# Minibinder variants against an F5/8 type C domain

The target is an F5/8 type C domain-containing protein from the porcelain crab Petrolisthes cinctipes, and the sequence may cover just one domain.

Target sequence: MTTYSTTLRESHPIPQRGNPTYYCSQACTHVDWCNVCCADSSSSTPTCILSNIIIMPTYNEINKSDALTCYTNSPKDLATNAVITAGQQLSSQPLRRKENLVDGIYSFHPNDWFVTQSKASERWFVLDFGQTVSFQHVVLYAQNNDHSGRRFHTVEVRVGNMEVTTPPSGFAAYILFSVFQGGATTGQVVNLRSPKPVWARFVSVQMLQDTGHEFQVAHVEVY

Starting 93-residue minibinder: QDFVGQVKSPELQKAILKLVDEMKAEFKEYREKIAANGGRFSLKLFKDFVKKIIKLLKDFFKKYGGRFSKSIILEIIAEGGRIIYNGVRPFLQ

Predicted structure:
């Protein structure tokens, strides 16, 4: 479920002699919360609309008017440098390690995936940012080579600021971020969004449905 | 079972995984240089990255090449090739 609970927005008039693209992008770089700016040319007094909305690299969430031209800062993926802990990987697949989740490699080749053992106790991973950070989006790149979605099925994302000593049952102490219900289709990009930005150090990801199969994830991003 | 799992020697498995780690470390450094270049593609940075991957592969096969079947050698080369391809993939659209 995607909702917008708090959006910061400012409007700045564009000088008549200014280049709209240059002016808007410069205005955004000077505002700490600005992630996107749009030049609105629908009136005789063009304006820059600055917002904290995050445009995902794989989605065009802001592009809905012929009169709007939008520019985004490329948000940094917080997961890139996260320390990963996880359930045990499938021992017959030594290359399909938890580090594959954040290595920046997005191919659908199975060797780019993280693959857990099939036990319910092992179907999880945790991103540790090393410090409390602010984010609103968790993107999971599901690979499910099974028609029933048995290797990416009913996946829960939680957030917290304290290390859990008993994963995965201990993730119940984390705050619910979002749940993907049901089985993912092959290659599905699962875009989970919190209603409000969260402040957390840890992100837990757990497959809740006991399908009797391993949990497979190609990549994870956090914005 | 992935191709590394087909290698019977635990020492050789570990060597392949270390090589993959080294190649992905070069990929990470390349991505950081692209970010420092404003996120824009640079043929120079990409070529330097490719040269480093090729050197890692050459050094690895100089040390271990005789201990692998031809099919495993090709899989290791293919892994390097996929890492290289991901260095340009974001810019192909």
């Amino acid at each position: 479920m995607t909702t917008y609970s708090t959006t910061l927005r400012e409007s700045h008039p564009i000088p008549q002699r200014g280049n709209p693209t240059y002016y808007c992008s410069q205005a955004c770089t000077h505002v700490d919360w600005c992630n996107v700016c749009c030049a609105d040319s629908s009136s005789s007094t063009p304006t820059c609309i600055l917002s904290n909305i995050i445009i995902m690299p794989t989605y065009n969430e802001i592009n809905k008017s012929d009169a709007l031209t939008c520019y985004t800062n490329s948000p940094k993926d917080l997961a890139t440098n996260a320390v990963i802990t996880a359930g045990q990987q499938l021992s017959s697949q030594p290359l399909r390690r938890k580090e594959n989740l954040v290595d920046g490699i997005y191919s659908f080749h199975p060797n780019d995936w993280f693959v857990t053992q099939s036990k319910a106790s092992e179907r999880w991973f945790v991103l540790d940012f090393g410090q409390t950070v602010s984010f609103q989006h968790v993107v999971l790149y599901a690979q499910n080579n099974d028609h029933s979605g048995r290797r990416f099925h009913t996946v829960e994302v939680r957030v917290g600021n304290m290390e859990v000593t008993t994963p995965p049952s201990g993730f119940a102490a984390y705050i619910l971020f979002s749940v993907f219900q049901g089985g993912a289709t092959t290659g599905q990009v699962v875009n989970l969004r919190s209603p409000k930005p969260v402040w957390a150090r840890f992100v837990s990801v757990q497959m809740l449905q006991d399908t009797g199969h391993e949990f497979q994830v190609a990549h994870v991003e956090v914005y | 079972q992935d191709f590394v799992g087909q290698v019977k020697s635990p020492e050789l498995q570990k060597a392949i995984l270390k090589l993959v780690d080294e190649m992905k470390a070069e990929f990470k450094e390349y991505r950081e240089k692209i970010a420092a270049n404003g996120g824009r593609f640079s043929l120079k940075l990409f070529k330097d990255f490719v040269k480093k991957i090729i050197k890692l592969l050459k050094d690895f096969f100089k040390k271990y090449g005789g201990r692998f079947s031809k099919s495993i050698i090709l899989e290791i080369i293919a892994e390097g090739g996929r890492i290289i391809y991901n260095g340009v993939r974001p810019f192909l659209q």

The site is mostly loop. One stretch of the target, Ser92 to Arg97, exposes the nonpolar Pro94 and Leu95. Another, Asn100 to Asp112, includes Ile105 and the acidic Asp103 and Asp112, with Asn81 nearby.

All structures and binding changes here come from a model's predictions, and none is measured. Each variant applies swaps to the baseline, the best binder so far.

## 1. Q1N, F3L, L17Q, R89K

Binder Gln1 rests against target Ser92, Phe3 against target Leu95, and Leu17 against target Pro94, Leu95 and Arg97. Binder Arg89 grazes target Tyr106 and Ser107.

The takeaway for these swaps is that predicted binding deteriorates sharply. The binder shifts, and its residues 2, 3 and 17 all lose target Leu95. New hydrogen bonds from Gln17 and Lys89 to the target backbone apparently cannot make up for uncovering that leucine.

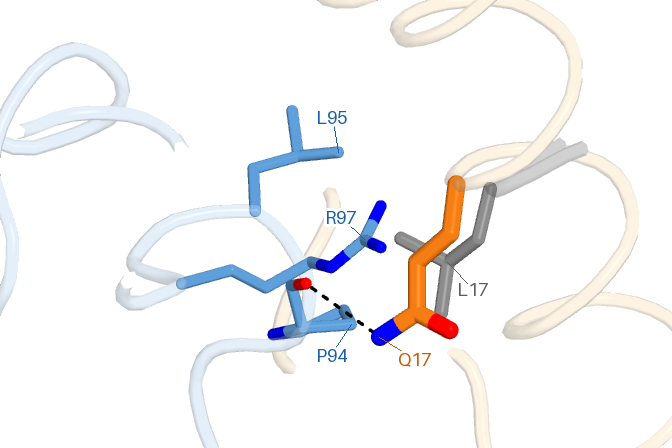
L17Q beside target Pro94, Leu95 and Arg97, with the old side chain gray, the new one orange and target residues blue. The close-ups each come from a single predicted structure, whose polar contacts are dashed; the text goes by what most predictions agree on, which may be fewer bonds.

## 2. V20T, F27L, R82E, N86L

Binder Val20 brushes target Leu95 and Arg97, while Phe27 and Asn86 both meet target Ile105. Binder Arg82 lies against target His109 and forms a salt bridge with target Asp112.

Together, the swaps are predicted to hurt binding badly. The model cannot place the binder reliably. Charge reversal is one suspect, since Glu82 would face the target's aspartate.

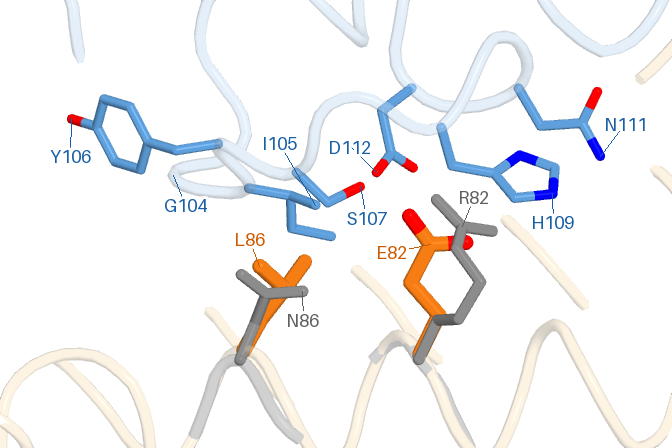
R82E and N86L laid onto the baseline pose, near target Ile105, His109 and Asp112.

## 3. K24L, R89F

Binder Lys24 hydrogen-bonds to target Asn100, pairs with target Asp103 and lies along target Ile105. Binder Arg89 has only a glancing contact.

Carrying this pair, the binder is expected to bind far worse than the baseline. No dependable arrangement emerges. Leucine offers neither the charge nor the hydrogen bond of lysine, a likely cost, though Phe89 may contribute.

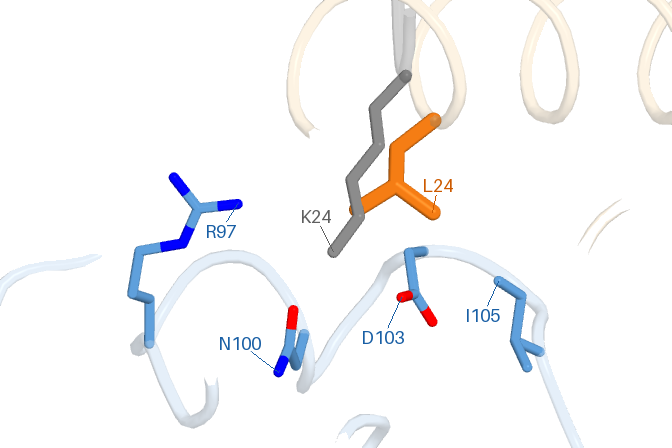
K24L with target Arg97, Asn100, Asp103 and Ile105.

## 4. D2L, G5R, L17V, R82F

Binder Asp2 sits against target Gln93 and Leu95, hydrogen-bonding to the latter's backbone. Binder Gly5 skims target Ser92 and Pro94, Leu17 covers target Pro94 and Leu95, and Arg82 pairs with target Asp112.

On this prediction, the swaps would make binding much weaker. The binder's position becomes uncertain. Leu2 and Phe82 cannot reproduce the polar contacts they replace, which may explain the drop.

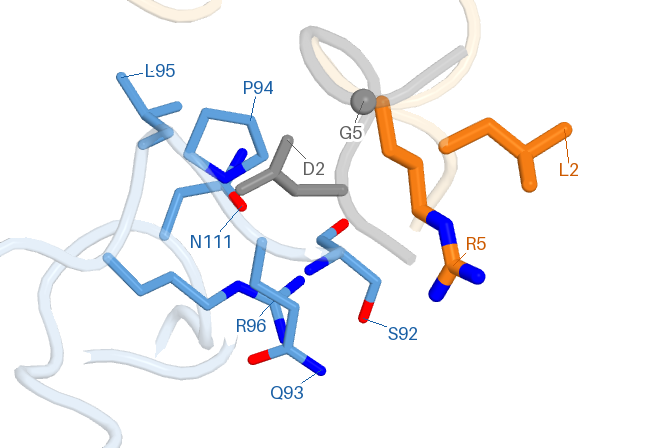
D2L and G5R laid onto the baseline pose, beside target Ser92 through Arg96.

## 5. D2Y, K24T, F27T, N86V

Binder Asp2 holds the target's Leu95 backbone, and Lys24 pairs with target Asp103. Binder Phe27 covers target Gly104 and Ile105, and Asn86 also touches that isoleucine.

The predicted call is greatly reduced binding. The model finds no convincing complex. The short threonines probably cannot reach what lysine and phenylalanine did, but both stretches of the site are disturbed at once.

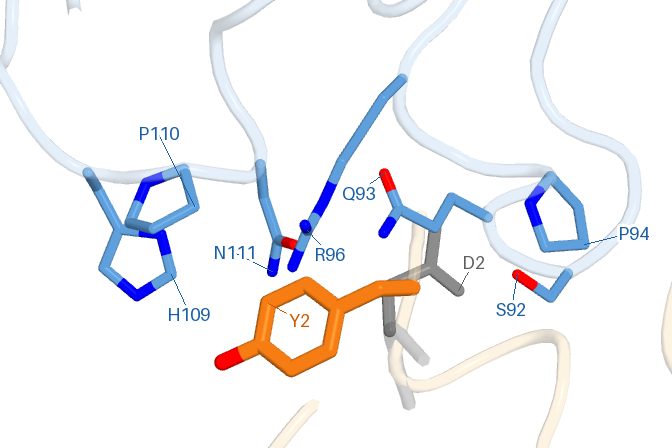
D2Y laid onto the baseline pose, near target Ser92, Gln93, Pro94 and Arg96.

## 6. V7L, R31K, K44E, N86S

Binder Val7 and Lys44 have no stable target contact. Binder Arg31 grazes target Asp103 and Gly104, and Asn86 leans on target Ile105.

Here the takeaway is that predicted binding holds steady. Binder Lys31 hydrogen-bonds to the target's Asp103 backbone, Ser86 only brushes target Ile105, and Lys24 sits near the like-charged target Arg97. Small gains and losses may cancel. The starting design remains the baseline.

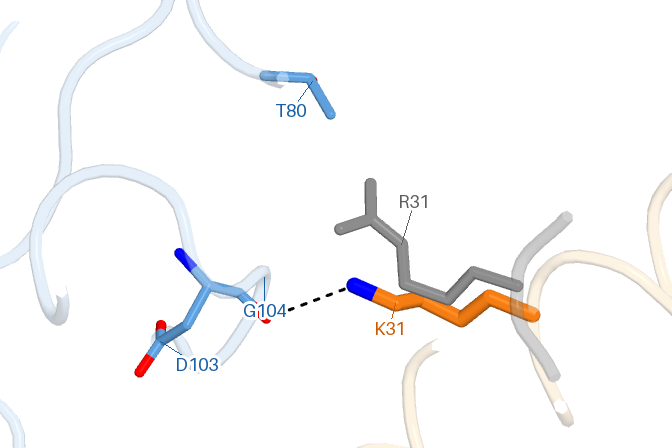
R31K with target Thr80, Asp103 and Gly104.

## 7. F3V, F27V, I83T, N86Q

Binder Phe3 touches target Leu95. Binder Phe27, Asn86 and, more faintly, Ile83 gather around target Ile105.

This combination is modelled to hurt binding severely. The binder has no trustworthy placement. Trading aromatic rings for valines and isoleucine for threonine removes nonpolar surface, plausibly leaving the target's Leu95 and Ile105 poorly covered.

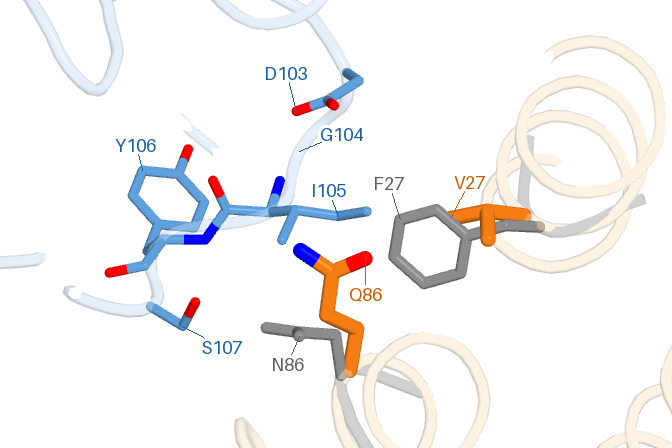
N86Q and F27V laid onto the baseline pose, along target Asp103 through Ser107.

## 8. Q1E, G5S, F68L, G80A

Binder Gln1 touches target Ser92, and Gly5 skims target Ser92 and Pro94. Binder Phe68 and Gly80 make no lasting target contact.

With these swaps, the binder is predicted to bind better than the baseline. Its Ser5 hydrogen-bonds to the target's Ser92 backbone and fits against that residue and Pro94, while Glu1 lightly touches the same loop.

In binder helix 3, Arg82 settles against target Asp112, Ile83 meets target Ile105, and Asn86 hydrogen-bonds to the target's Tyr106 backbone. Binder Leu17 loses target Arg97. Serine's small hydroxyl seems suited to the exposed backbone, and Ala80 may steady the helix, but neither is tested alone. This variant becomes the baseline.

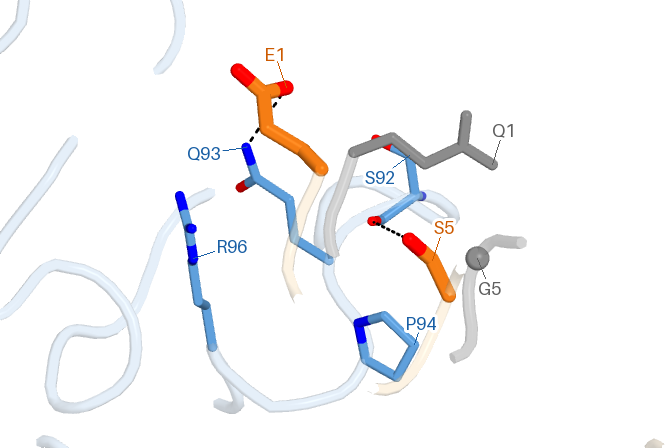
Q1E and G5S with target Ser92, Gln93, Pro94 and Arg96.

## 9. D2F, V4W, L17W, P90I

Binder Asp2, Val4 and Leu17 surround target Leu95, the last two also touching target Pro94. Binder Pro90 has no steady partner.

By this prediction, binding would be far weaker. The complex is poorly defined. Several large rings probably crowd a loop that smaller side chains already enclose.

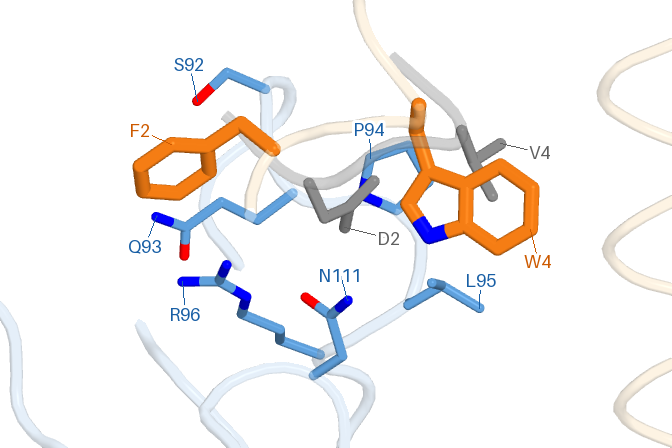
D2F and V4W laid onto the baseline pose, beside target Ser92 through Arg96.

## 10. L17P, F27Y

Both positions lie in binder helix 1, with Leu17 against target Pro94 and Leu95, and Phe27 against target Gly104 and Ile105.

The computed call is a steep reduction in binding. The model cannot settle on a placement. Proline is the likelier cause, since it lacks the backbone NH that a helix uses and could distort this one.

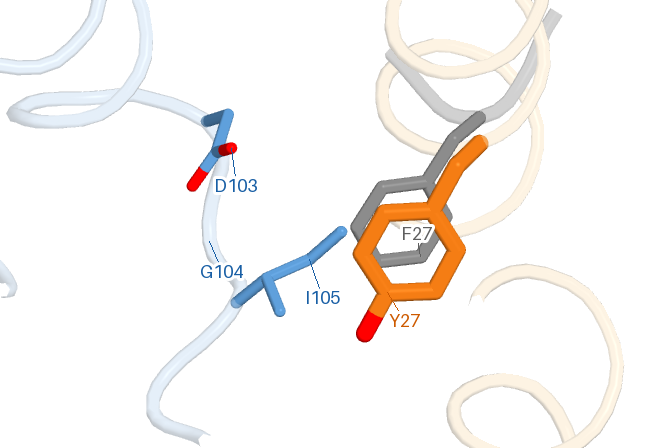
F27Y with target Asp103, Gly104 and Ile105.

## 11. S5I, F27Y, P90T, Q93L

Binder Ser5 hydrogen-bonds to the target's Ser92 backbone, and Phe27 covers target Gly104 and Ile105. The binder's own Pro90 and Gln93 make no stable contact.

The takeaway is a large fall in predicted binding. Binder Tyr27 keeps the ring's contacts and adds a hydrogen bond to the target's Gly104 backbone. However, the binder shifts: Ile5 moves onto target Leu95, and Asp2 loses its hold on target Gln93 and Leu95. The damage appears to center on the binder's N-terminal loop.

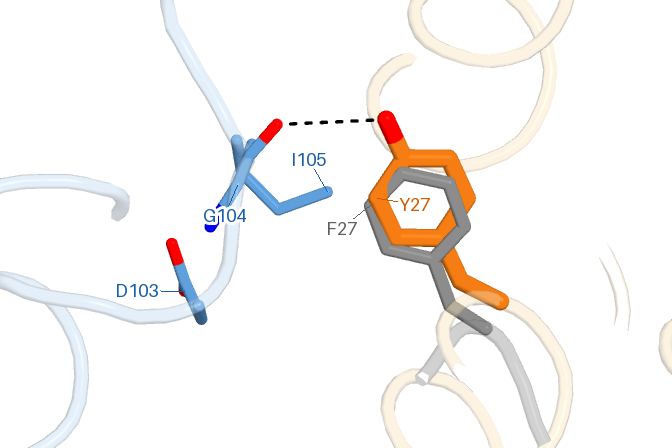
F27Y beside target Asp103, Gly104 and Ile105.

## 12. S5K, K28I

Binder Ser5 hydrogen-bonds to the target's Ser92 backbone, and Lys28 to target Asn81.

The pair is expected to hurt binding considerably. Binder Lys5 still lies against target Ser92 and Pro94, and Ile28 grazes target Asp103, but both hydrogen bonds disappear. Binder Arg82 also fits less closely against target Asp112. Proximity alone seems a poor substitute for these polar contacts.

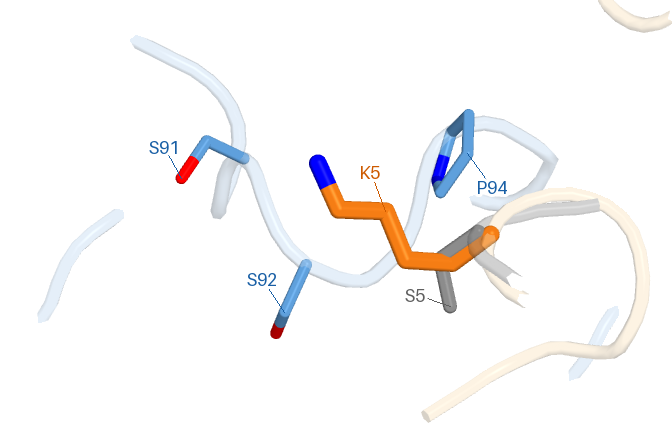
S5K with target Ser91, Ser92 and Pro94.

## 13. E29K, E79L

Binder Glu29 has no steady target contact. Binder Glu79, in helix 3, sits close to target Asp112, which is also negative.

Carrying these swaps, the binder is predicted to outperform the baseline. Its Leu79 nestles against target Leu95, while Val20 loses contact with that residue and Lys29 stays off the interface. Replacing charge repulsion with a nonpolar contact is the likely benefit, although an indirect effect of Lys29 remains possible. Both swaps join the baseline.

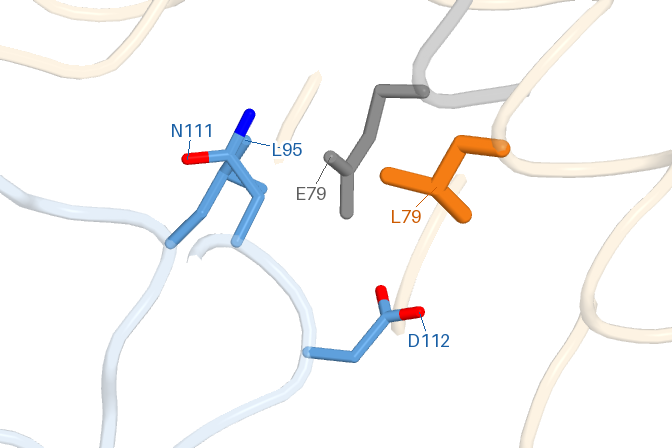
E79L with target Leu95, Asn111 and Asp112.

## 14. D2A, R40H, E75D, R89I

In this baseline, binder Asp2 lies along target Gln93 to Leu95 and hydrogen-bonds to the backbone of target Ser92 and Leu95. Binder Arg89 rests on target Tyr106, Glu75 brushes target His109, and Arg40 has no stable contact.

These swaps would make binding much weaker, on this prediction. Binder Ala2 only skims the loop, Ile89 leaves target Tyr106, and Ser5 loosens from target Ser92. Losing the aspartate's anchoring probably matters, though it is not isolated.

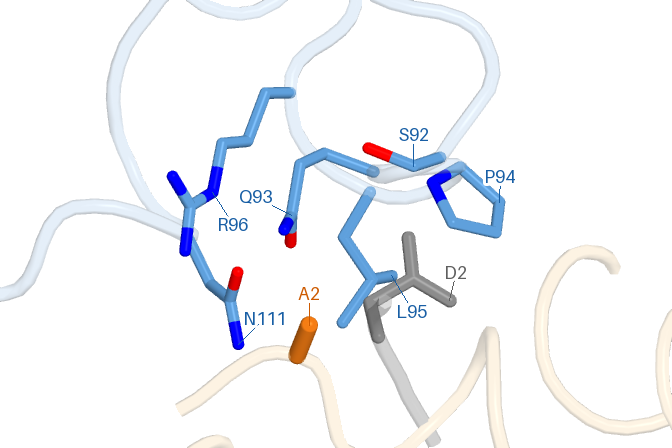
D2A beside target Ser92 through Arg96.

## 15. L17W, K24R

Binder Leu17 covers target Pro94 and Leu95, and Lys24 engages target Asn100 and Asp103.

The predicted call is heavily reduced binding. No reliable complex forms in the model. Arginine preserves the charge, so tryptophan's bulk is the more obvious suspect, as in variant 9, but arginine's broader tip may also fit poorly.

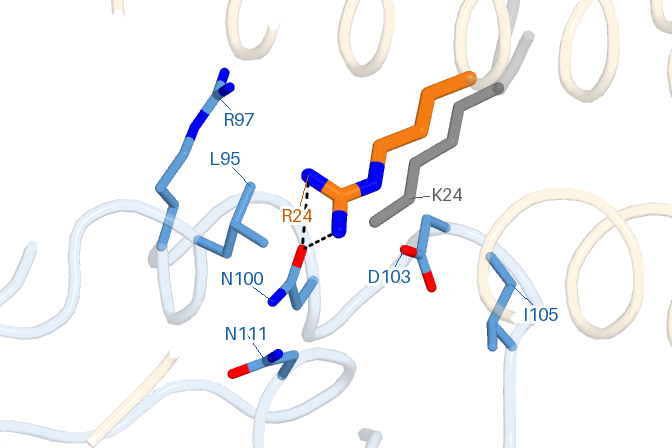
K24R with target Arg97, Asn100, Asp103 and Ile105.

## 16. D2A, R82L

Binder Asp2 grips the target's Ser92 to Leu95 stretch, while Arg82 touches target His109 and pairs with target Asp112.

These swaps are computed to hurt binding greatly. The model is unsure where the binder sits. Variant 14 kept a defined placement with Ala2, suggesting that losing the salt bridge adds to the damage.

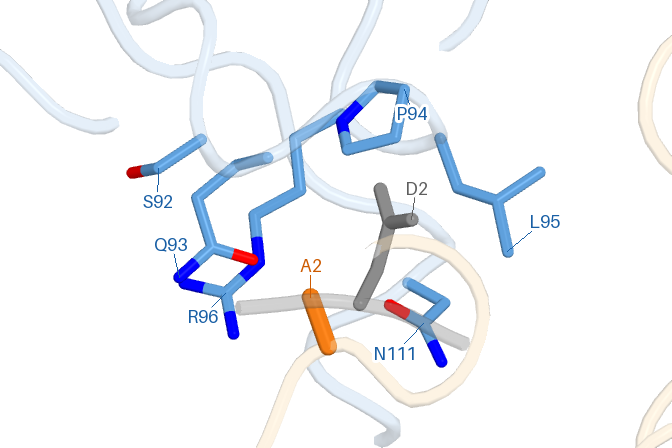
D2A with target Ser92 through Arg96 and Asn111.

## 17. D2L, V4A, F27Y, K28R

Binder Asp2 and Val4 both meet target Pro94 and Leu95. Binder Phe27 covers target Gly104 and Ile105, and Lys28 hydrogen-bonds to target Asn81.

So modified, the binder is expected to bind worse than the baseline. Its Leu2, Ser5 and Arg28 lose their contacts, and Ala4 moves to target Ser92. Binder Glu1 gains a salt bridge with target Arg96, and Tyr27 again bonds to the target's Gly104 backbone. These gains may cushion the loss.

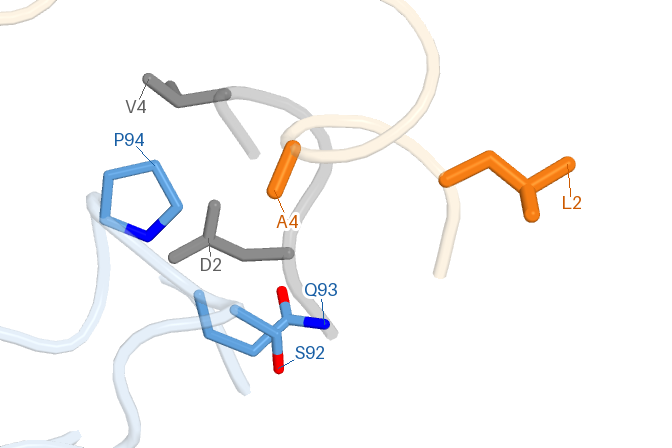
D2L and V4A near target Ser92, Gln93 and Pro94, with the baseline binder laid onto the new pose.

## 18. D2R, R89F

Binder Asp2 hydrogen-bonds to the backbone of the target's Ser92 to Leu95 stretch, and Arg89 lies against target Tyr106.

On this prediction, binding would be far weaker. Binder Arg2 merely grazes target Ser92 and Gln93, Phe89 has no steady contact, and Ser5 loosens. Arginine's side chain cannot accept a backbone hydrogen bond as aspartate's can, a plausible part of the loss.

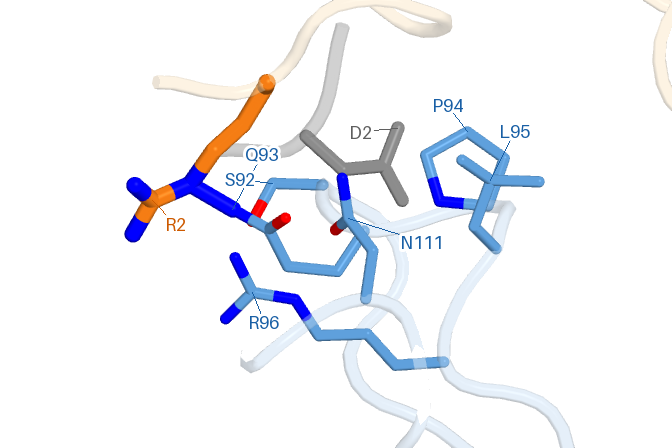
D2R beside target Ser92 through Arg96.

## What the target wants

The best design is variant 13, carrying Q1E, G5S, E29K, F68L, E79L and G80A. Its predicted binding is far better than the start's, and its interface is modelled with confidence.

Final sequence: EDFVSQVKSPELQKAILKLVDEMKAEFKKYREKIAANGGRFSLKLFKDFVKKIIKLLKDFFKKYGGRLSKSIILEIIALAGRIIYNGVRPFLQ

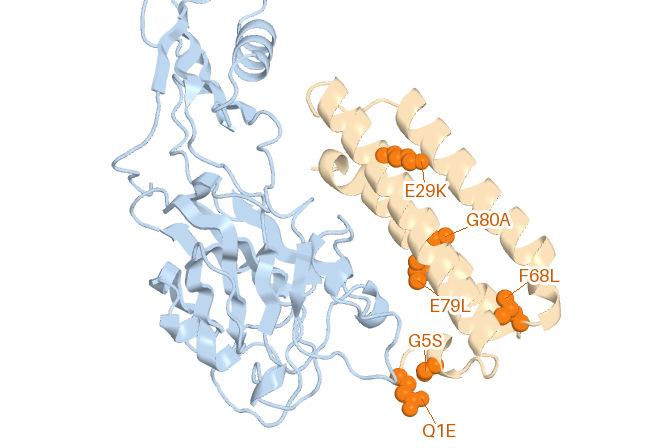
The whole final complex, with the target pale blue, the binder pale orange and side chains that differ from the start as orange spheres.

Every variant combines swaps, so preferences at single positions are inferences. The predictions favor moderately sized nonpolar cover for the target's Pro94 and Leu95, supplied by binder Phe3, Val4, Leu17 and Leu79. Beside it they favor short polar side chains, binder Asp2 and Ser5, that hydrogen-bond to the loop's backbone. Target Ile105 suits binder Phe27 and Ile83, with Asn86 and Arg89 reaching on to target Tyr106.

The modelled interface also matches charges: binder Asp21 to target Arg97, Lys24 to target Asp103, and Arg82 to target Asp112. Binder Lys28 and Arg31 add hydrogen bonds to target Asn81 and the target's Asp103 backbone.

The predictions argue against acidic side chains facing target Asp112, bulky rings or proline at binder position 17, and giving up the polar contacts at binder positions 2, 5, 24, 28 and 82.